Nanobody variants against a bacterial nucleotidyltransferase domain protein

Target, a bacterial nucleotidyltransferase domain protein: MIFINTYMRLKSNKEISRLIKQHITLFENFNYVYLFGSLLDVNKVPNDIDILLIYSERSDNIIHDLNFICSILEKECGLPVDFTVLSIEEERETNFLTRISSSYLKLK

Starting nanobody, numbered sequentially rather than by an antibody scheme: QLQLQESGPGLVKPSETLSLTCTVSGGSGFKWYLYWGWIRQPPGKGLEWIGHINFRGRTKYNPSLENRVTISVDTSKNQFSLKLSSVTAADTAVYYCARVLNSDGIVGHRGQGTLVTVSS

Computed backbone of the complex, before any changes:
């Protein structure tokens, strides 16, 4: 339980953000991309990479694209990637950004 | 509009397995959404998160239930399911299926709920 986190090299929040931005064109079908969650909390060891994706128009191949993105980012960052996908209307209705407002970073 | 409908037996005997199915229709279609989950509300108590499954088949369960819970998906039928084994009276609750927004279990759309009674 504790030994895995102790022995793994942890990438900094800036390094993970840079790695994701290097692949930002993979998110071309999304209007906005945010990083959030425990990765951005300086007092926590992150368990995963939380990415919020907001779109205005639905893509036909979204699940295939997200599987591909997960494979690339998990390999490069060394952490599981978890997506939240909302339309602009759904983000407004759920107030998701407001709910996470203390801890997010806009990437796109 | 996205619709979620719970189905399954309303009465389950102690020690048996509670089995529910959620049928999903409308909205952007079943295959668009990334997470599906189950919550429950025991009589007179608050909502309790049971677990969810993501589009890659990864599950996350409430630690207090994880030894007894299985969530699975049948994409060809636009359905996902809950199995809770070895039930007791403490498992009597209204069970809701839900579209889940993220890996932390934030609920978006929810069904109307179905009461499951465990009769001792």
């Amino acid at each position: 339980m504790i030994f895995i986190n102790t022995y793994m090299r942890l990438k900094s929040n800036k390094e993970i953000s840079r790695l994701i931005k290097q692949h930002i064109t993979l998110f071309e079908n999304f209007n906005y991309v945010y990083l959030f969650g425990s990765l951005l909390d300086v007092n926590k060891v992150p368990n995963d990479i939380d990415i919020l994706l907001i779109y205005s128009e639905r893509s036909d191949n979204i699940i295939h694209d997200l599987n591909f993105i997960c494979s690339i980012l998990e390999k490069e960052c060394g952490l599981p990637v978890d997506f939240t996908v909302l339309s602009i209307e759904e983000e407004r209705e759920t107030n998701f950004l407001t709910r996470i407002s203390s801890s997010y970073l806009k990437l796109k | 509009q996205l619709q979620l409908q719970e189905s399954g037996p309303g009465l389950v005997k102690p020690s048996e397995t509670l089995s529910l199915t959620c049928t999903v229709s409308g909205g952007s279609g079943f295959k668009w959404y990334l997470y599906w989950g189950w919550i429950r509300q025991p009589p007179g108590k608050g909502l309790e998160w049971i677990g969810h499954i993501n589009f890659r088949g990864r599950t996350k369960y409430n630690p207090s239930l994880e030894n007894r819970v299985t969530i699975s998906v049948d994409t060809s039928k636009n359905q996902f399911s809950l199995k809770l084994s070895s039930v007791t009276a403490a498992d009597t609750a209204v069970y809701y299926c839900a579209r889940v927004l993220n890996s932390d279990g934030i609920v978006g759309h929810r069904g109307q709920g179905t009461l499951v009674t465990v009769s001792s």

All structures and binding outcomes here were predicted by computation, and none was measured in an assay.

When R58K and L101W were introduced together into the starting design, predicted binding weakened. Binder Arg58 in CDR2 had only grazed target Pro80, whereas Leu101 in CDR3 had lain against target Leu86 and Thr94 and hydrogen-bonded through its backbone to Thr84. The variant could not be placed reliably on the target. The bulky tryptophan may have been hard to accommodate, but neither substitution was tried alone.

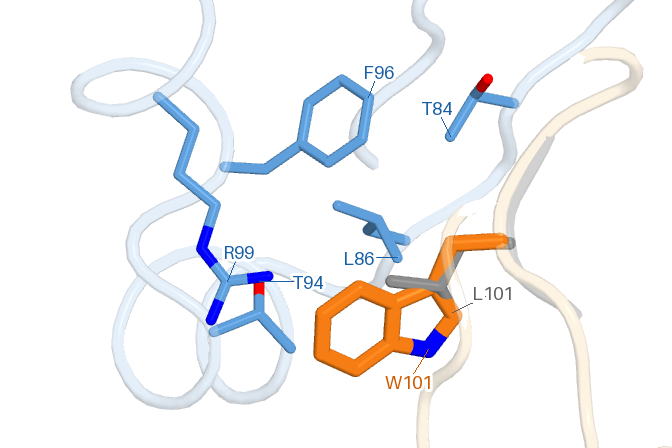
L101W laid onto the earlier pose near target Thr84, Leu86 and Thr94, with the old side chain in gray, the new one in orange and target residues in blue. The close-ups each come from a single predicted structure, whose polar contacts are dashed; the discussion ignores those that don't recur across predictions.

In the modelled complex, the R58M variant bound about as favorably as the current lead, which remained the starting design. Methionine made no lasting contact in place of the arginine's light touch on target Pro80, and binder Phe55 came away from target Phe83. Position 58 appeared to contribute little in this pose.

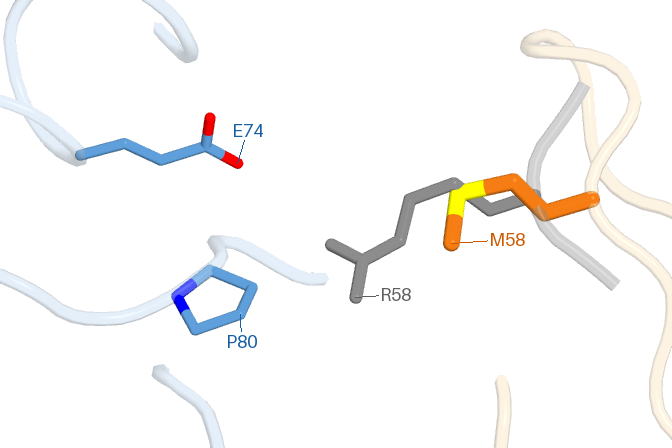
R58M with target Glu74 and Pro80.

Predicted affinity following W32F and N102I decreased relative to the current lead. Binder Trp32 in CDR1 had hydrogen-bonded to target Tyr55 and rested against Tyr55, Arg58, Ser59 and Ile62, while binder Asn102 in CDR3 had touched target Thr84. Phenylalanine lacks the indole NH, and isoleucine replaces an amide with a branched hydrocarbon. No dependable pose emerged, and either change could have been responsible.

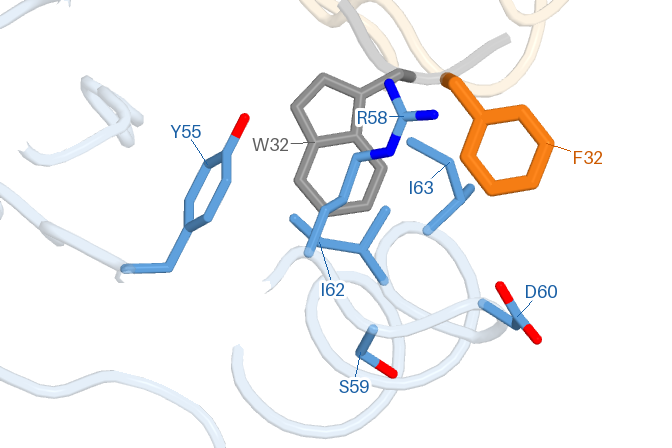
W32F with target Tyr55, Arg58, Ser59 and Ile62.

Introducing R56N into the current lead weakened predicted binding. Binder Arg56 in CDR2 had reached along a target helix, forming a hydrogen bond to Asn67, a contact with Cys70 and a salt bridge with Glu74. The variant's placement was uncertain, but a short, neutral asparagine probably could not span the same stretch.

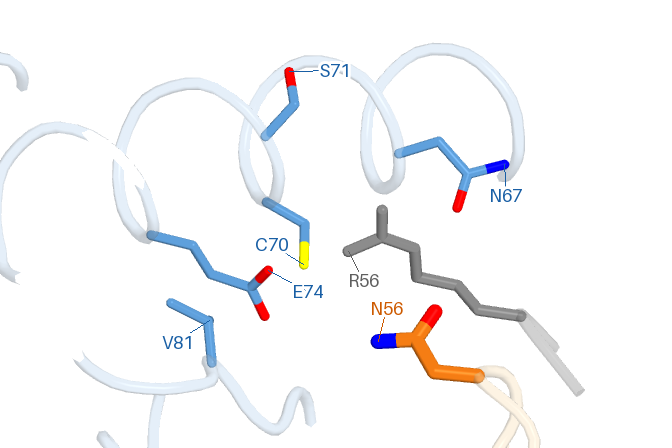
R56N with target Asn67, Cys70 and Glu74.

The N102V variant was computed to bind less favorably than the current lead. Binder Asn102 had sat against target Thr84, and no trustworthy complex was obtained with valine. Together with the earlier design containing isoleucine, this suggested that a hydrophobic side chain branched close to the backbone suited this part of CDR3 poorly.

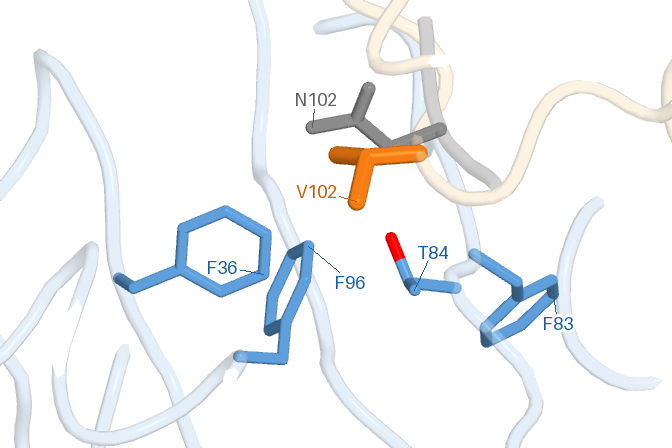
N102V laid onto the earlier pose, with target Phe36, Thr84 and Phe96.

Expected affinity after R56V fell below that of the current lead. Valine at this CDR2 position could supply neither the side-chain hydrogen bond to target Asn67 nor a charge to pair with Glu74, and the design had no well-defined binding mode. As with asparagine, insufficient reach was a plausible cause.

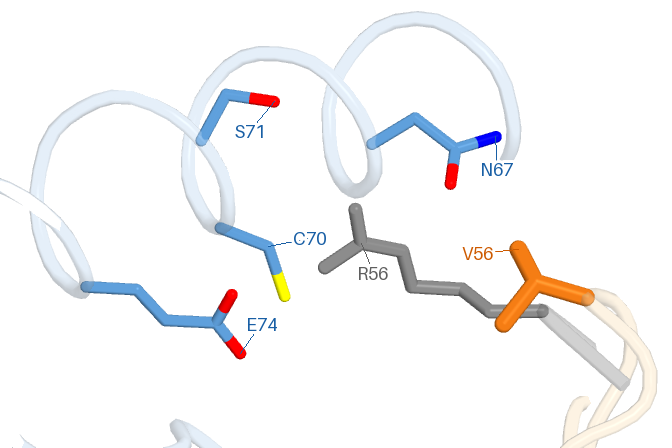
R56V laid onto the earlier pose, with target Asn67, Cys70 and Glu74.

When Y35H and R58M were introduced together, predicted binding was essentially unchanged, and neither was kept. Binder Tyr35 in CDR1 had hydrogen-bonded to the backbone of target Phe83, and histidine bonded to the neighboring Asp82 instead. Binder Met58 brushed target Pro80 much as arginine had. One polar link to the target strand seemed to have stood in for another.

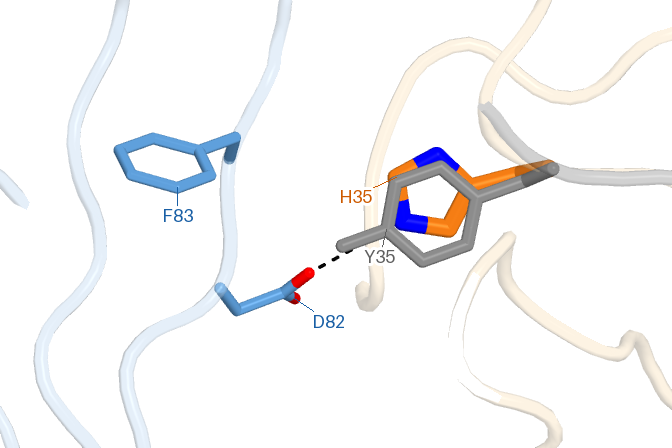
Y35H with target Asp82 and Phe83.

In the modelled complex, the variant carrying L34W and N102S bound more favorably than the current lead and took its place. In CDR1, Trp34 kept the leucine's contacts with target Leu66 and Phe83 but not with Val85. In CDR3, Ser102 lay against target Phe96, whereas asparagine had touched Thr84. Binder Trp32 also exchanged target Ser59 for Ile63, and binder Phe55 left target Ile63 and Phe83. A larger ring on the hydrophobic surface and a smaller residue in CDR3 may have let the loops settle differently, but the gain could not be assigned to either alone.

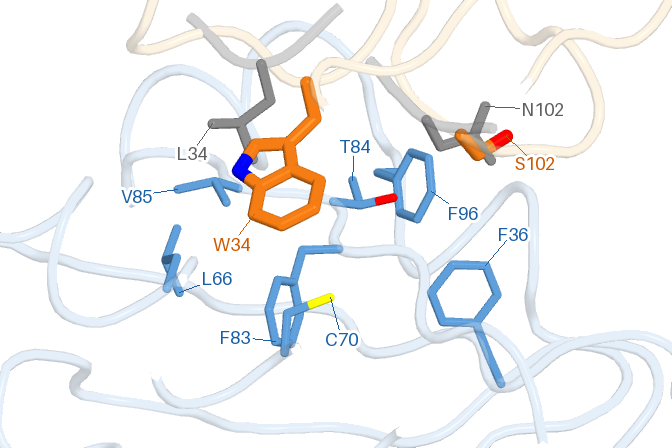
L34W and N102S with target Leu66, Phe83, Thr84, Val85 and Phe96.

Predicted affinity following S28R and S103L decreased from that of the new lead. Binder Ser28 in CDR1 had hydrogen-bonded to target Arg58, and binder Ser103 in CDR3 had bonded to target Asp50 while touching Asp82. The variant gave no reliable pose. An arginine facing another arginine and a leucine among carboxylates were both plausible liabilities.

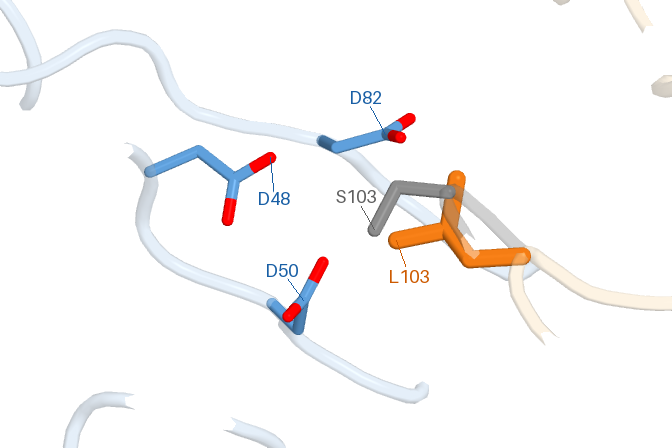
S103L, from the paired substitution, with target Asp48, Asp50 and Asp82.

When S103L alone was introduced into the current lead, predicted binding weakened. The complex was again poorly defined, so this substitution was damaging even without S28R, whose own effect remained unknown. Leucine removed the hydroxyl that had bonded to target Asp50 and presumably pushed nonpolar bulk into an acidic patch.

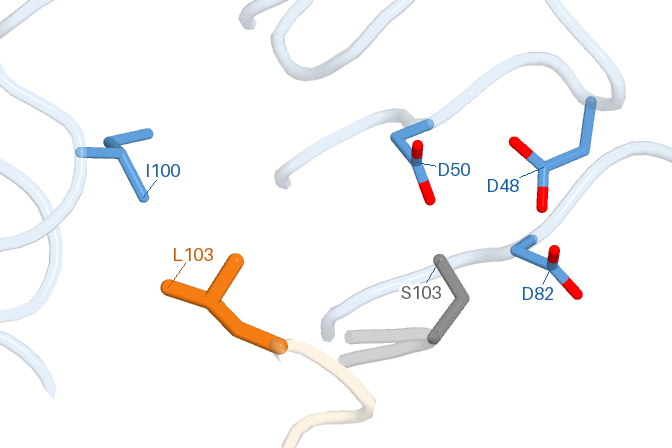
S103L laid onto the earlier pose, with target Asp48, Asp50 and Asp82.

The Y33L variant was modelled to bind about as well as the current lead and was not carried forward. Binder Tyr33 in CDR1 had only skimmed target Glu90, whereas leucine settled against target Leu66 and Val85. The contacts did not explain why this added hydrophobic packing brought no benefit.

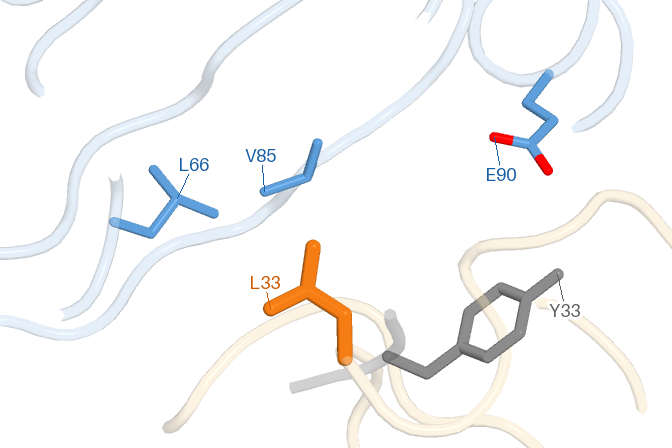
Y33L with target Leu66, Val85 and Glu90.

Computed affinity following Y35R increased, and this design became the current lead. In the preceding lead, binder Tyr35 had rested on target Asp82 and hydrogen-bonded to it. Arginine stayed against that residue and formed a salt bridge, while binder Tyr33 gained contact with target Leu66 and binder Phe55 returned to target Phe83. A positive charge probably complemented the carboxylate better than tyrosine or a largely neutral histidine had.

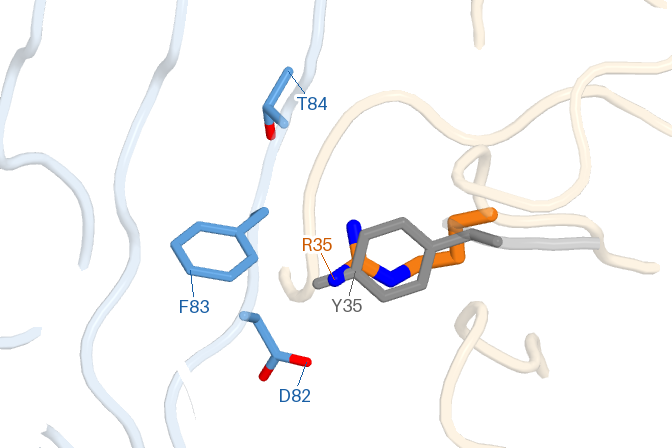
Y35R with target Asp82, Phe83 and Thr84.

With N54H introduced into the current lead, predicted binding weakened. Histidine preserved the hydrogen bond from this CDR2 position to target Asp82, but binder Phe55 lost target Leu66 and Phe83, and binder Arg56 lost its bond to target Asn67. The larger ring appeared to keep its own partner at the cost of displacing its neighbors in the loop.

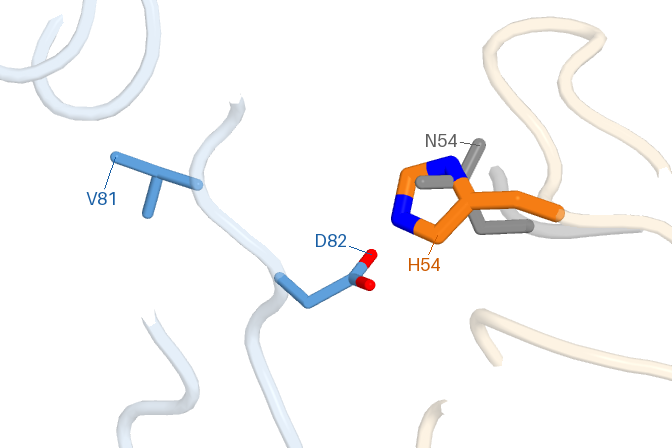
N54H with target Val81 and Asp82.

In the computed complex, the variant with L101F and D104E bound less favorably than the current lead. Binder Phe101 retained the backbone hydrogen bond to target Thr84 and the packing against Thr94 and Phe96, and added Leu86. Binder Glu104, like the aspartate before it, held a negative charge near target Asp50. Outside CDR3, binder Arg35 no longer lay closely against target Asp82. Extra bulk or charge repulsion might have been to blame, but the two substitutions were not separated.

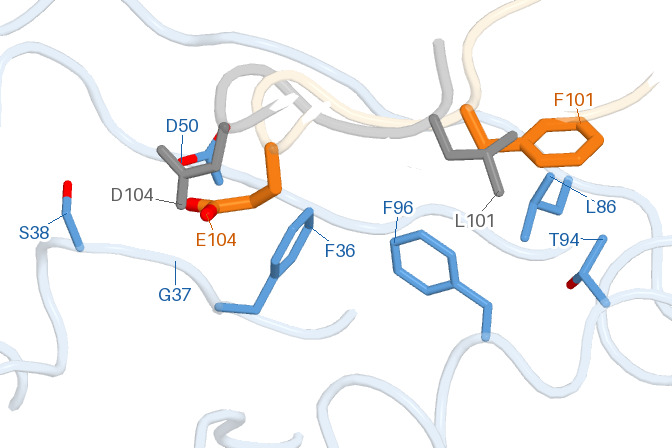
L101F and D104E with target Asp50, Leu86, Thr94 and Phe96.

Predicted affinity after W32P increased, making this design the current lead. By this stage binder Trp32 had been resting only on target Ile63, without its original bond to target Tyr55, and proline made the same contact with a much smaller ring. Binder Arg56 lost its salt bridge to target Glu74, so the contacts did not account for the gain. Proline restricts the backbone and may have held CDR1 in a favorable shape.

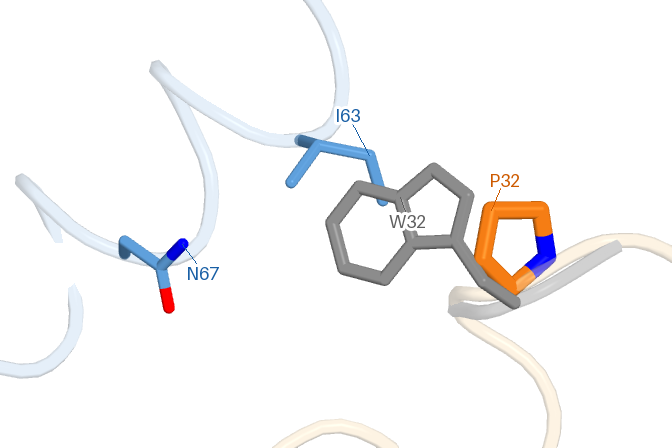
W32P with target Ile63 and Asn67.

When R56Q was introduced, predicted binding was left about the same, and the current lead was retained. Glutamine kept the hydrogen bond to target Asn67 but not the contact with Cys70. Binder Tyr33 shifted its packing from target Leu66 to Tyr55, and binder Arg99 gained a salt bridge with target Glu90. Binder Trp34 lost a hydrogen bond to the target Val85 backbone, and binder Arg58 left target Pro80. A long polar side chain therefore seemed sufficient at position 56, although the shorter replacements had been tried in a design that still had the salt bridge to target Glu74.

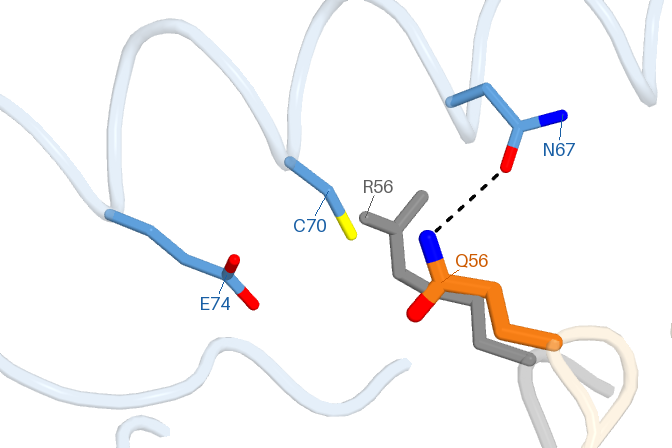
R56Q with target Asn67, Cys70 and Glu74.

The Y33I variant was modelled to bind less favorably than the current lead. Binder Tyr33 was by now well engaged, hydrogen-bonding to target Tyr55 and lying among target Arg58, Ile62, Ile63, Leu66 and Val85. Isoleucine kept only Ile62, Ile63 and Val85. Binder Pro32 also left target Ile63, and binder Trp34 lost its bond to the target Val85 backbone. New links from binder Lys31 to target Tyr55 and Glu90, and from binder Arg35 to the target Phe83 backbone, evidently did not compensate. Leucine had probably been tolerated earlier because the tyrosine was then hardly involved.

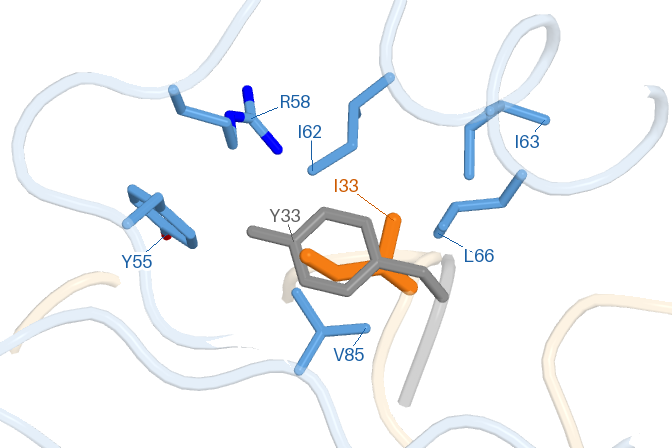
Y33I with target Tyr55, Ile62, Ile63, Leu66 and Val85.

Expected affinity following F55L dropped far below that of the current lead. Binder Phe55 in CDR2 had bridged target Leu66 on the helix and Phe83 on the strand, whereas leucine made only glancing contact with target Leu66 and Asn67. Binder Pro32 lost target Ile63, and binder Arg56 traded its bond to target Asn67 for a salt bridge with Glu74. Hydrophobicity alone seemed insufficient here without the reach and flat face of the aromatic ring.

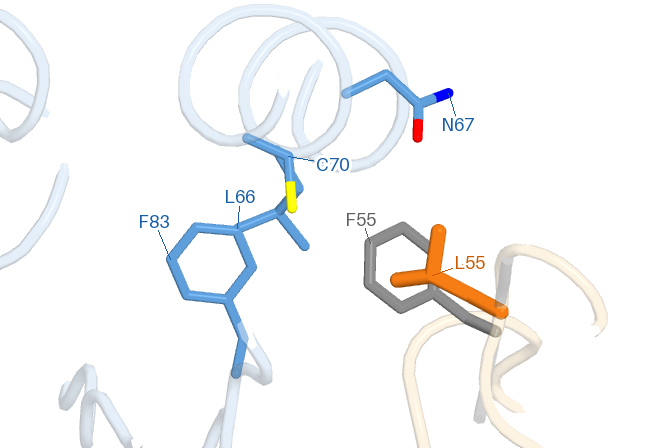
F55L with target Leu66, Asn67 and Phe83.

Introducing R99I left predicted binding essentially unchanged, and the substitution was not kept. Binder Arg99 in CDR3 had hydrogen-bonded to the backbone of target Val85, while isoleucine found no consistent partner. Binder Trp34 also lost its bond to that backbone and its contact with target Glu90. These losses may have been offset by new salt bridges from binder Lys31 and Arg56 to target Glu90 and Glu74, respectively, and a hydrogen bond from binder Arg35 to the target Phe83 backbone.

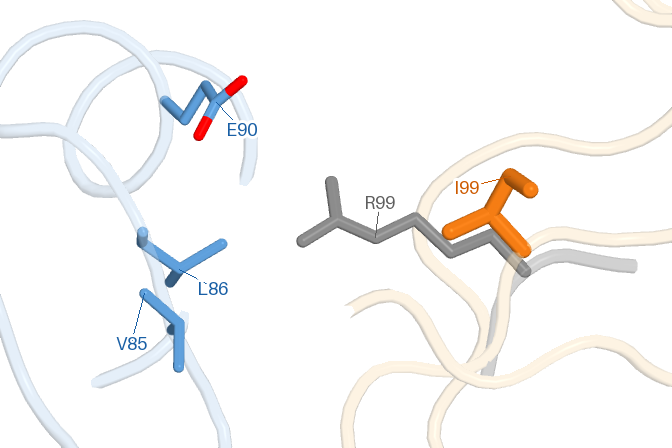
R99I with target Val85, Leu86 and Glu90.

The best design overall carried W32P, L34W, Y35R and N102S. It was predicted to bind far better than the starting design, with moderate confidence in the modelled interface.

Its sequence was: QLQLQESGPGLVKPSETLSLTCTVSGGSGFKPYWRWGWIRQPPGKGLEWIGHINFRGRTKYNPSLENRVTISVDTSKNQFSLKLSSVTAADTAVYYCARVLSSDGIVGHRGQGTLVTVSS

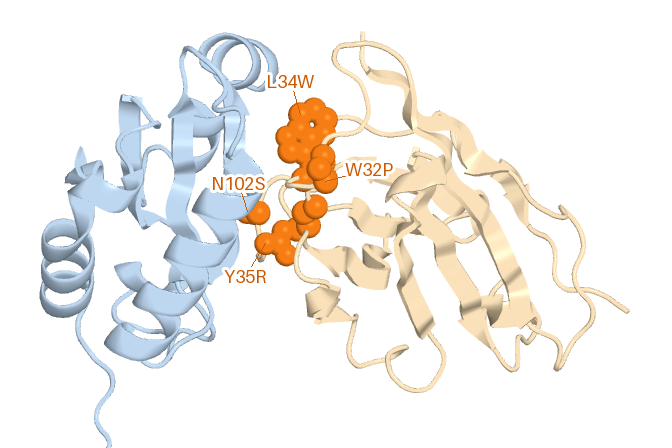
The whole final complex, with the target in pale blue, the binder in pale orange and the side chains that differed from the start as orange spheres.

Taken together, the predictions favored aromatic side chains over the target's hydrophobic surface around Ile62, Ile63, Leu66, Phe83 and Val85. Binder Phe55 showed the strongest preference, and binder Tyr33 mattered once it was seated there and bonded to target Tyr55. Proline was preferred to tryptophan at binder position 32. Binder Trp34, which ended up bonded to the target Val85 backbone, and the small Ser102, beside target Phe36 and Phe96, were supported only as a pair. Binder Leu101 and Ile106 also covered target Phe96, though neither was varied alone.

Around the target's acidic Asp48, Asp50 and Asp82, the predictions favored a positive charge at binder position 35 and compact hydrogen-bond donors at 54 and 103. Position 56 called for a long polar side chain able to reach target Asn67, while binder positions 58 and 99 tolerated methionine and isoleucine, respectively. The predictions argued against aliphatic replacements for well-seated rings at 33 and 55, a bulkier residue at 54, short side chains at 56, and branched hydrophobic residues at 102 or 103.